The surface this antibody Fv covers is mostly helical, with a few loop residues at its edges, and it mixes charged side chains with small hydrophobic patches. It belongs to a dynein light chain from a flowering plant (Mesangiospermae).

Target sequence: MLEGKALVEDTDMPIKMQIQAMAYASQALDLYDVLDCKSIAAHIKKEFDKKYGNGWQCVVGSNFGCFFTHTKGTFIYFTLETLNFLIFKGASSPPPPPPPPQ

Starting Fv: VH: EVQLVESGGGLVQPGGSLRLSCAASGFTISDYRMHWVRQAPGKGLEWVASILTDRGRTSYADSVKGRFTISADTSKNTAYLQMNSLRAEDTAVYYCARATLARDPDDDLVYFIDYWGQGTLVTVSS VL: DIQMTQSPSSLSASVGDRVTITCRASQSIDDYLAWYQQKPGKAPKLLIYSATTLQSGVPSRFSGSRSGTDFTLTISSLQPEDFATYYCQQTISSLLRTFGQGTKVEIK

Folding the sequences together gives this model.
Amino acid sequence: MLEGKALVEDTDMPIKMQIQAMAYASQALDLYDVLDCKSIAAHIKKEFDKKYGNGWQCVVGSNFGCFFTHTKGTFIYFTLETLNFLIFKGASSPPPPPPPPQ
Amino acid sequence: EVQLVESGGGLVQPGGSLRLSCAASGFTISDYRMHWVRQAPGKGLEWVASILTDRGRTSYADSVKGRFTISADTSKNTAYLQMNSLRAEDTAVYYCARATLARDPDDDLVYFIDYWGQGTLVTVSS
Amino acid sequence: DIQMTQSPSSLSASVGDRVTITCRASQSIDDYLAWYQQKPGKAPKLLIYSATTLQSGVPSRFSGSRSGTDFTLTISSLQPEDFATYYCQQTISSLLRTFGQGTKVEIK
Repeated sequence: MLEGKALVEDTDMPIKMQIQAMAYASQALDLYDVLDCKSIAAHIKKEFDKKYGNGWQCVVGSNFGCFFTHTKGTFIYFTLETLNFLIFKGASSPPPPPPPPQ
Repeated sequence: EVQLVESGGGLVQPGGSLRLSCAASGFTISDYRMHWVRQAPGKGLEWVASILTDRGRTSYADSVKGRFTISADTSKNTAYLQMNSLRAEDTAVYYCARATLARDPDDDLVYFIDYWGQGTLVTVSS
Repeated sequence: DIQMTQSPSSLSASVGDRVTITCRASQSIDDYLAWYQQKPGKAPKLLIYSATTLQSGVPSRFSGSRSGTDFTLTISSLQPEDFATYYCQQTISSLLRTFGQGTKVEIK
């Protein structure tokens, strides 16, 4: 029952989009070798672009560091099998300025 | 016509072994994920194991891990369940099932079992 | 893990009755739920996937609906061949296969 279960580490996606992210990751693992992270990432990005519009990014690997800015509601980081999956849509404008001091 | 035919069930003593077969026709098992699901007498359905037949990727329920092995022979279009170290709680009708990946009306990717075999009875008793 | 709880565990109804069976998920699974029919001594058969989509060849008297984490299978006019046990299954992962415990429908 635990094999193939995805574990969401952090996200701001709506629940339906989270489930689809994990479904596409599982589909990619059915199509590609677990060592072929580039093909896995490309598959997920392509499917997200088709379903949710252009501009999606995907990083897949067993060990990576990442720093990025994302559009609100478009970020998920989860593990499935031996891999970590990062999916997001890049931000198009800078963050708002900090509020003034009290 | 899609058909799944299980065989190899029977009576076996605790600690014994049995190998189940699932012969498929009307489709090619290498294109699908195949499952074994069991049903103890008077009880509900319990998932046992799955295999992605073209890549040999397997998964198992905790209750059978280390004792059961799912496999497939694509040249015979047949899936197998090797059951070792059988226990009384393994007594059940064992169903072979095919799972499919489809799009629902919202264009969401969904996964479900679309065909089941008729089952084969395994009885483990001393 | 996601638990699927069916209710009632059994019911009796007459031919022509409207029958409703409920399945509750322990957490959100959106629409990722299937319904199966198992007649006595037979294998399960898929009725509905994606909560509301009828499988090809299934009579239109069967329908599915969802409200939050509550899912409903409805038989609009019960027929003698509908005597069976009905199971729900969450389907959000190709590797996770949690079934409800079943609802037995007996025809009076």

Antibody residues are marked HC (heavy chain) or LC (light chain), and unmarked residues are the target's. Numbering is sequential along each chain. Each variant mutates the working design, the best so far. All structures and binding effects are computed, and none has been checked by experiment.

What does HC Asp108Val/LC Thr52Ser do? HC Asp108, in CDR-H3, forms salt bridges with Lys16 and Lys51 and rests against Gln20. LC Thr52, in CDR-L2, makes no lasting contact.

Result: Predicted binding is about the same. Neither new residue engages the target, and the pose shifts, bringing HC Arg55 and HC Leu101 to Leu31. These contacts may offset the lost salt bridges.

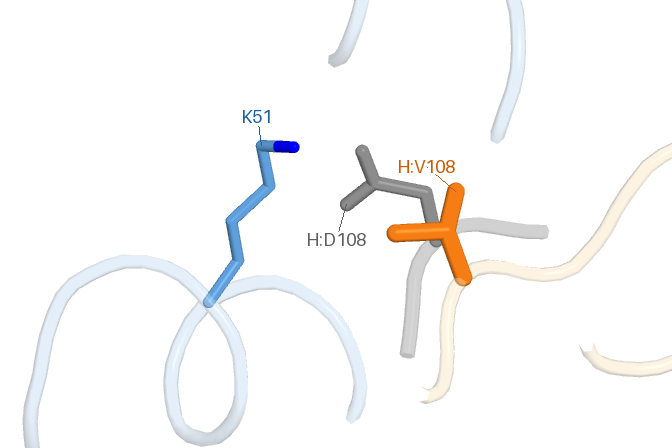
HC Asp108Val near Lys51, with the old side chain gray, the new one orange and target residues blue. These views use one predicted model apiece and draw its polar contacts as dashes; the text follows the consensus of the predictions, so the two can differ.

How about HC Arg55Val/LC Ile92Phe? In CDR-H2, HC Arg55 lies against Tyr32, hydrogen-bonds to its backbone and pairs with Asp33. LC Ile92, in CDR-L3, touches Ile19.

Result: This variant is far less likely to bind, by the model. No reliable placement emerges, so contacts cannot show which mutation is responsible.

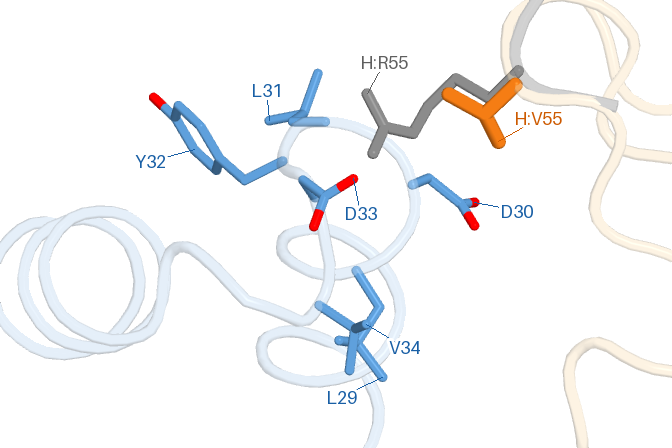
HC Arg55Val overlaid on the earlier pose, beside Leu29 through Val34.

What happens with HC Arg103Lys/LC Ser93Asp? HC Arg103, in CDR-H3, leans on and hydrogen-bonds to Tyr24 while pairing with Glu47. LC Ser93, in CDR-L3, grazes Gly4.

Result: The model sees little difference. Lysine keeps the Tyr24 hydrogen bond but loses Glu47, suggesting that this salt bridge is dispensable. The aspartate stays peripheral.

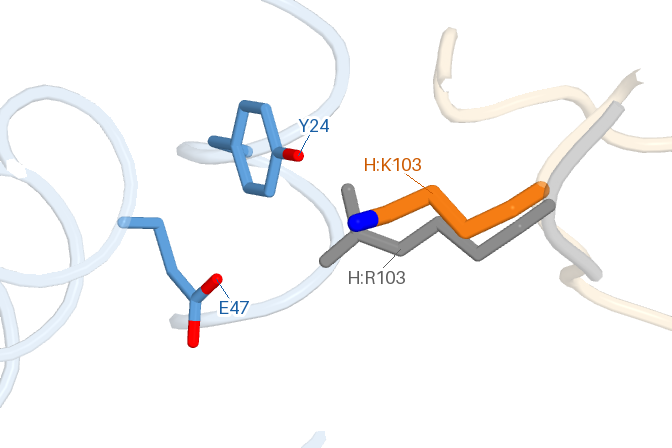
HC Arg103Lys with Tyr24 and Glu47.

How does HC Arg55Ser/HC Ser59Lys fare? Both sit in CDR-H2, where the arginine holds Tyr32 and Asp33 and the serine just reaches Glu3.

Result: It is predicted to bind more weakly. HC Lys59 meets Gly4 and pairs with Glu81, but HC Ser55 holds nothing, and CDR-L3 loses contacts as the pose shifts. Serine is probably too short to stand in for arginine.

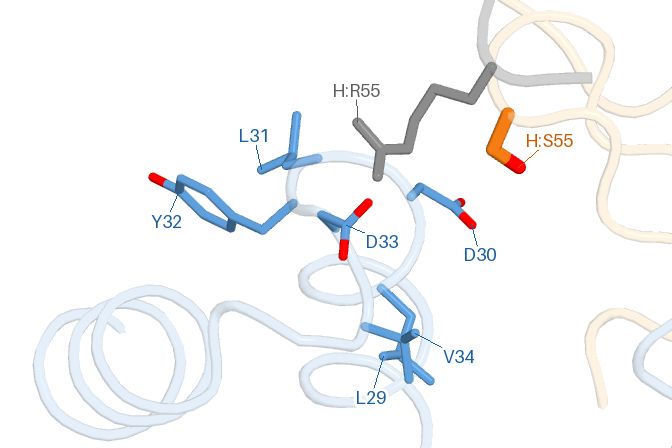
HC Arg55Ser beside Leu29 through Val34.

What comes of HC Leu109Arg/LC Leu95Ile? HC Leu109, in CDR-H3, nestles among Ala23, Tyr24 and Gln27, its backbone hydrogen-bonded to Gln20. LC Leu95, in CDR-L3, covers Gly4.

Result: By the model, binding becomes much less likely, with no dependable pose. A long, charged side chain plausibly fits poorly on the leucine's helical patch, though the LC mutation could contribute.

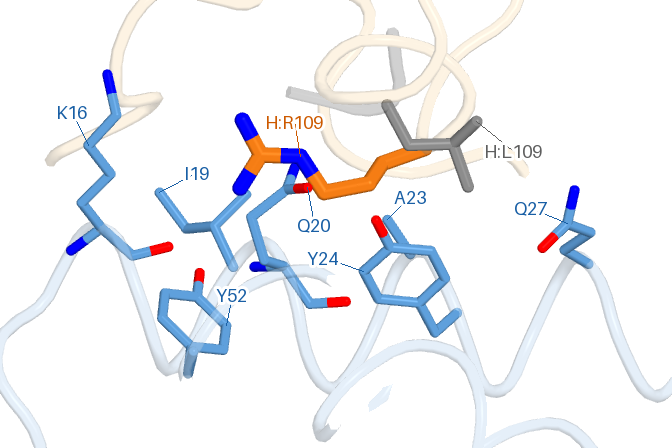
HC Leu109Arg overlaid on the earlier pose, near Gln20, Ala23, Tyr24 and Gln27.

Does HC Asp107Gln/LC Ser94His change things? HC Asp107 hydrogen-bonds to Lys51 through its backbone, and LC Ser94 hydrogen-bonds to Ser26.

Result: Predicted binding holds level. Histidine keeps the Ser26 bond and adds packing against Gly4 and Ser26, while glutamine only brushes Tyr24 and Lys51. Gain and loss may cancel.

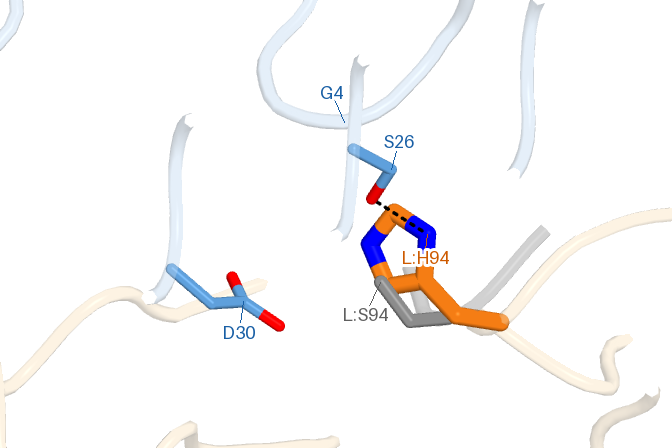
LC Ser94His with Gly4, Ser26 and Asp30.

What about HC Asp108Gly/HC Leu109Ile? These neighbors supply the salt bridges to Lys16 and Lys51 and the packing across Ala23, Tyr24 and Gln27.

Result: The variant is predicted to bind far more weakly. In a shifted pose, glycine merely skims Tyr24 and isoleucine retains only Gln27. A more flexible backbone next to a β-branched side chain may unseat the loop.

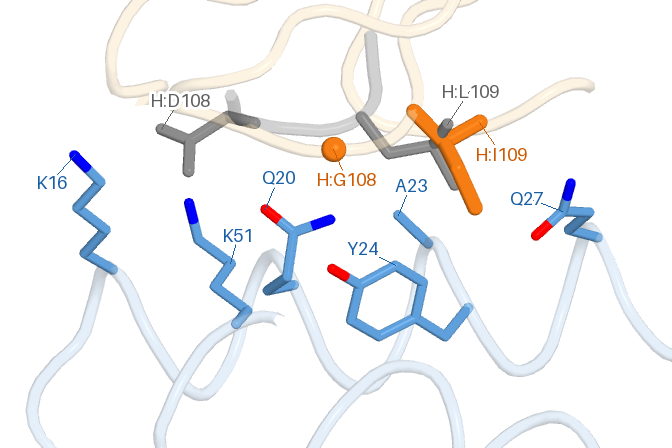
HC Asp108Gly/HC Leu109Ile with Lys16, Gln20, Ala23, Tyr24, Gln27 and Lys51.

And HC Asp108Pro/LC Leu96Pro? The aspartate bridges two target lysines, whereas LC Leu96, in CDR-L3, has no regular partner.

Result: Binding is far less likely, by the model, which settles on no trustworthy pose. Proline restricts the backbone and removes its amide hydrogen, so either loop could be distorted.

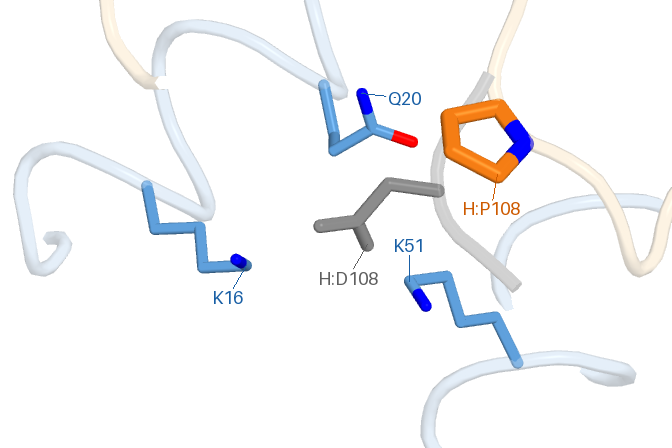
HC Asp108Pro overlaid on the earlier pose, near Lys16, Gln20 and Lys51.

Where does HC Arg55Asn/LC Leu96Thr lead? It replaces the arginine at Tyr32 and Asp33, along with a leucine lacking stable target contact.

Result: It is predicted to bind more weakly. Asparagine only grazes Leu29, and threonine Glu3. Like serine, asparagine seems to lack the reach and charge this HC position needs.

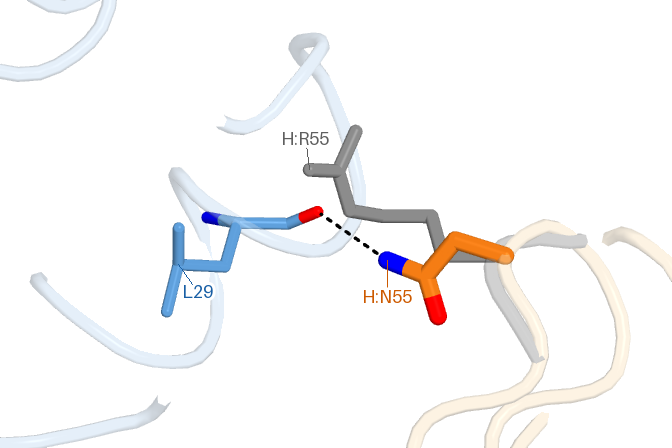
HC Arg55Asn near Leu29.

What follows from HC Asp106Trp/LC Tyr32Gln? The backbone of HC Asp106 bonds to Lys51. LC Tyr32, in CDR-L1, rests on Ile19 and hydrogen-bonds to Gln20.

Result: Modeled binding is essentially unchanged. Tryptophan preserves the backbone bond, which needs no particular side chain. Glutamine still touches Ile19, though the Gln20 bond goes.

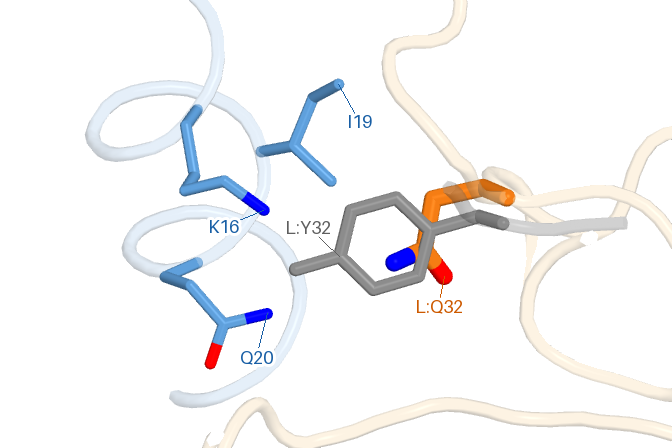
LC Tyr32Gln with Lys16, Ile19 and Gln20.

How does HC Arg33Asn/HC Asp108Ala perform? HC Arg33, in CDR-H1, forms a salt bridge with Asp30, and HC Asp108 does so with Lys16 and Lys51.

Result: Much weaker binding is predicted. The pose moves, asparagine hardly reaches Asp30, and alanine makes no lasting contact. Since the variant with HC Val108 held level, losing HC Arg33 is the likelier cause.

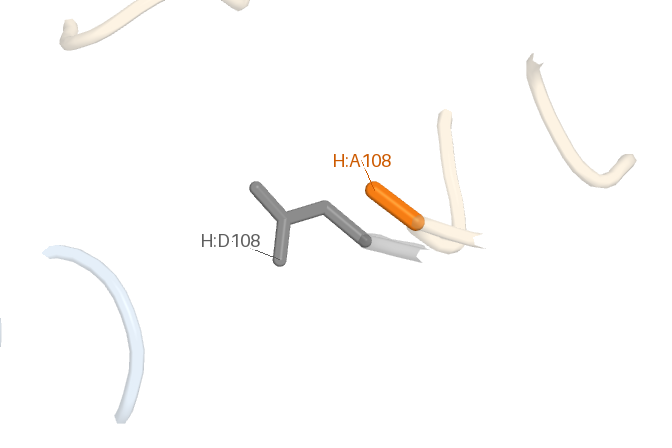
HC Asp108Ala, with no target residue close enough to draw.

What is the effect of HC Arg57Ala/LC Ser28Gly? HC Arg57, in CDR-H2, presses on Leu29, bonds to its backbone and pairs with Asp30 and Glu81. LC Ser28, in CDR-L1, skims Ile15.

Result: The Fv is predicted to bind more weakly. Neither replacement holds the target, although HC Arg55 takes over the Leu29 backbone bond. The missing salt bridges and packing probably explain the decline.

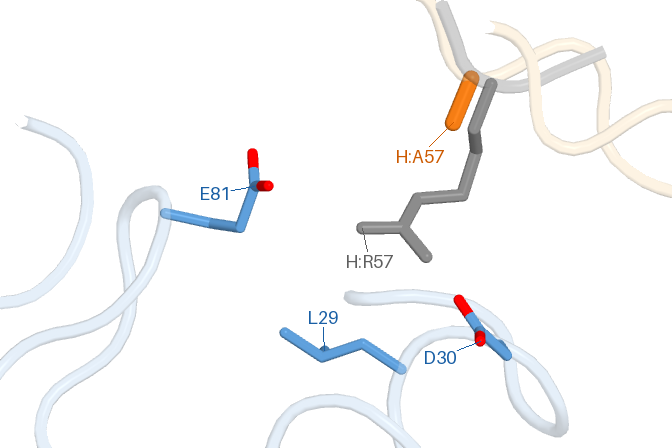
HC Arg57Ala with Leu29, Asp30 and Glu81.

What does HC Arg33Gly/HC Asp108Leu bring? The original residues again are those paired with Asp30 and with Lys16 and Lys51.

Result: This variant is predicted to bind far more weakly. Glycine loses Asp30, leucine only brushes Tyr24, and the pose shifts. That again points to HC Arg33, without isolating it.

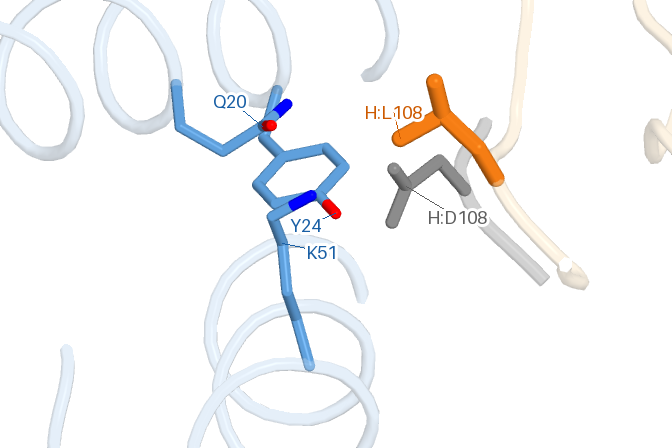
HC Asp108Leu with Gln20, Tyr24 and Lys51.

What happens with HC Leu101Tyr/HC Asp108Glu? HC Leu101, in CDR-H3, rests on Gln27, while HC Asp108 meets Lys16, Gln20 and Lys51.

Result: It is predicted to bind more tightly and becomes the working design. Tyrosine lies against Ser26 and Gln27 and hydrogen-bonds to their backbones. Glutamate keeps the Lys51 salt bridge, touches Lys16 and hydrogen-bonds to Gln20. Extra reach at either position may outweigh the contacts lost between HC Arg57 and Glu81 and between LC Ser94 and Ser26.

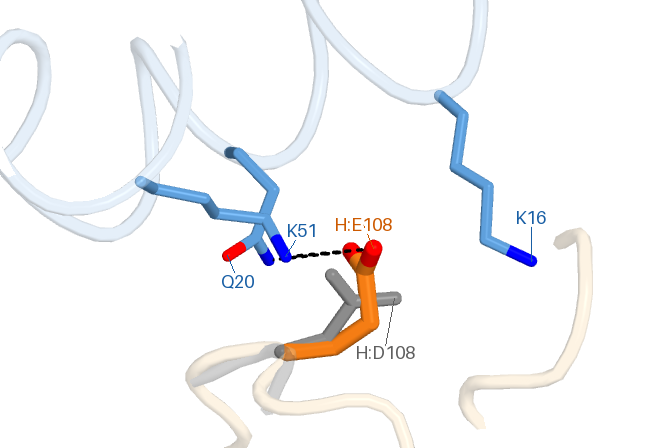
HC Asp108Glu with Lys16, Gln20 and Lys51.

How about HC Leu52Asn/LC Leu95Lys? HC Leu52, in CDR-H2, sits against Asp30, and LC Leu95 now covers Glu3 and Gly4.

Result: Predicted binding stays about level. Asparagine adds a hydrogen bond to Asp30 and HC Arg57 regains Glu81, but lysine finds no partner and HC Glu108 loses its Gln20 bond. The trade appears even.

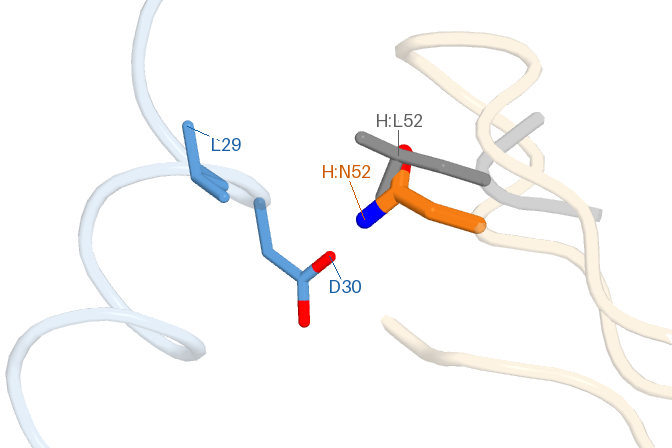
HC Leu52Asn with Leu29 and Asp30.

What comes of HC Leu52Tyr/HC Arg55Lys? The leucine touches Asp30, and the arginine now lies along Tyr32 and Asp33, bonding to the Leu31 backbone.

Result: The model finds no real change. Tyrosine stays on Asp30, while lysine keeps the packing and bonds to the backbones of Leu29 and Tyr32. Another long, positive side chain apparently serves here.

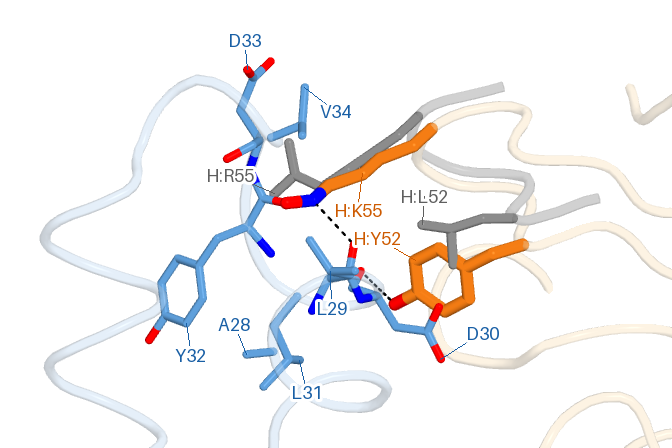
HC Leu52Tyr/HC Arg55Lys beside Ala28 through Val34.

How does HC Leu109His/LC Tyr32Asn fare? The leucine covers Ala23, Tyr24 and Gln27, and the tyrosine meets Ile19 and Gln20.

Result: It is predicted to bind more weakly. The pose shifts, histidine ends up against Gln27 and Leu31, and asparagine loses the target. Giving up hydrophobic packing at Ala23, Tyr24 and Ile19 is a plausible cause.

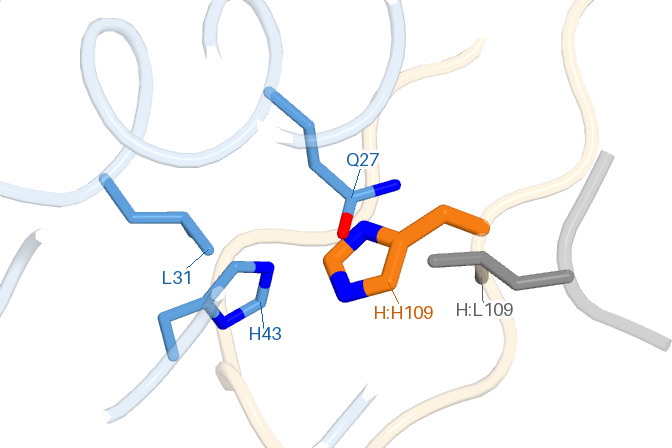
HC Leu109His with Gln27, Leu31 and His43.

What does HC Glu108Tyr/LC Ser93Leu do? The glutamate touches Lys16, bonds to Gln20 and pairs with Lys51. The serine currently has no stable contact.

Result: The variant is predicted to bind more tightly, and both mutations are kept. Tyrosine lies against Lys16, Gln20 and Lys51, and leucine reaches Ser26. Asp30 gains a salt bridge from HC Arg57 and a hydrogen bond from HC Tyr101, while HC Arg103 leaves Tyr24. Lysine's long carbon chain can support an aromatic ring, so added packing at either site may more than replace the lost charge pair.

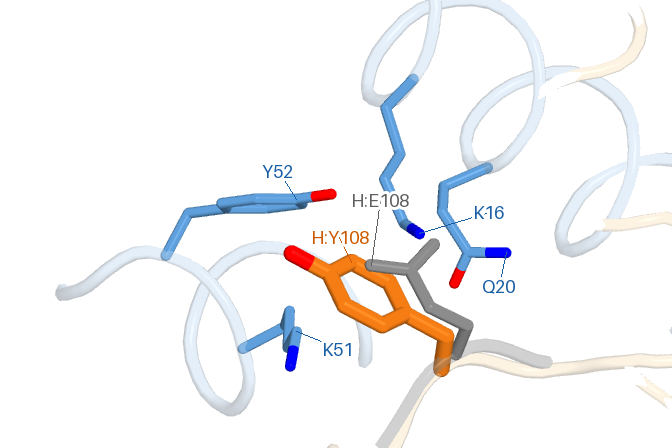
HC Glu108Tyr with Lys16, Gln20, Lys51 and Tyr52.

The best design overall carries HC Leu101Tyr/HC Asp108Tyr/LC Ser93Leu. It is predicted to bind far more tightly than the starting Fv, with a confidently modeled interface.

Final Fv: VH: EVQLVESGGGLVQPGGSLRLSCAASGFTISDYRMHWVRQAPGKGLEWVASILTDRGRTSYADSVKGRFTISADTSKNTAYLQMNSLRAEDTAVYYCARATYARDPDDYLVYFIDYWGQGTLVTVSS VL: DIQMTQSPSSLSASVGDRVTITCRASQSIDDYLAWYQQKPGKAPKLLIYSATTLQSGVPSRFSGSRSGTDFTLTISSLQPEDFATYYCQQTILSLLRTFGQGTKVEIK

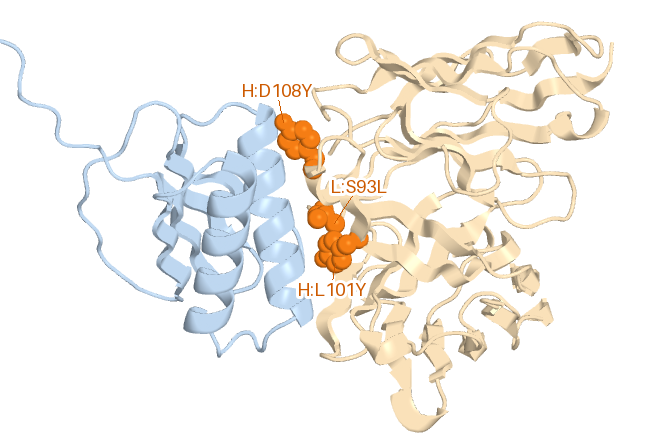
The final complex, with the target pale blue, the binder pale orange and the mutated side chains as orange spheres.

Because mutations came in pairs, lessons about single positions are inferences. The predictions favor long, positive side chains around the target's Leu29 to Asp33: arginine at HC 33 and HC 57, and arginine or lysine at HC 55. Along the helical face, they favor leucine at HC 109 over Ala23 and Tyr24, tyrosine at HC 101 for backbone hydrogen bonds, and nonpolar packing from LC 92 and LC 93 onto Ile19 and Ser26. HC 108 need not be acidic despite the neighboring lysines, and the best design spans them with tyrosine.

The model's preferences argue against shortening those three arginines, replacing HC Leu109 with a charged, polar or β-branched residue, or putting prolines at HC 108 and LC 96 together.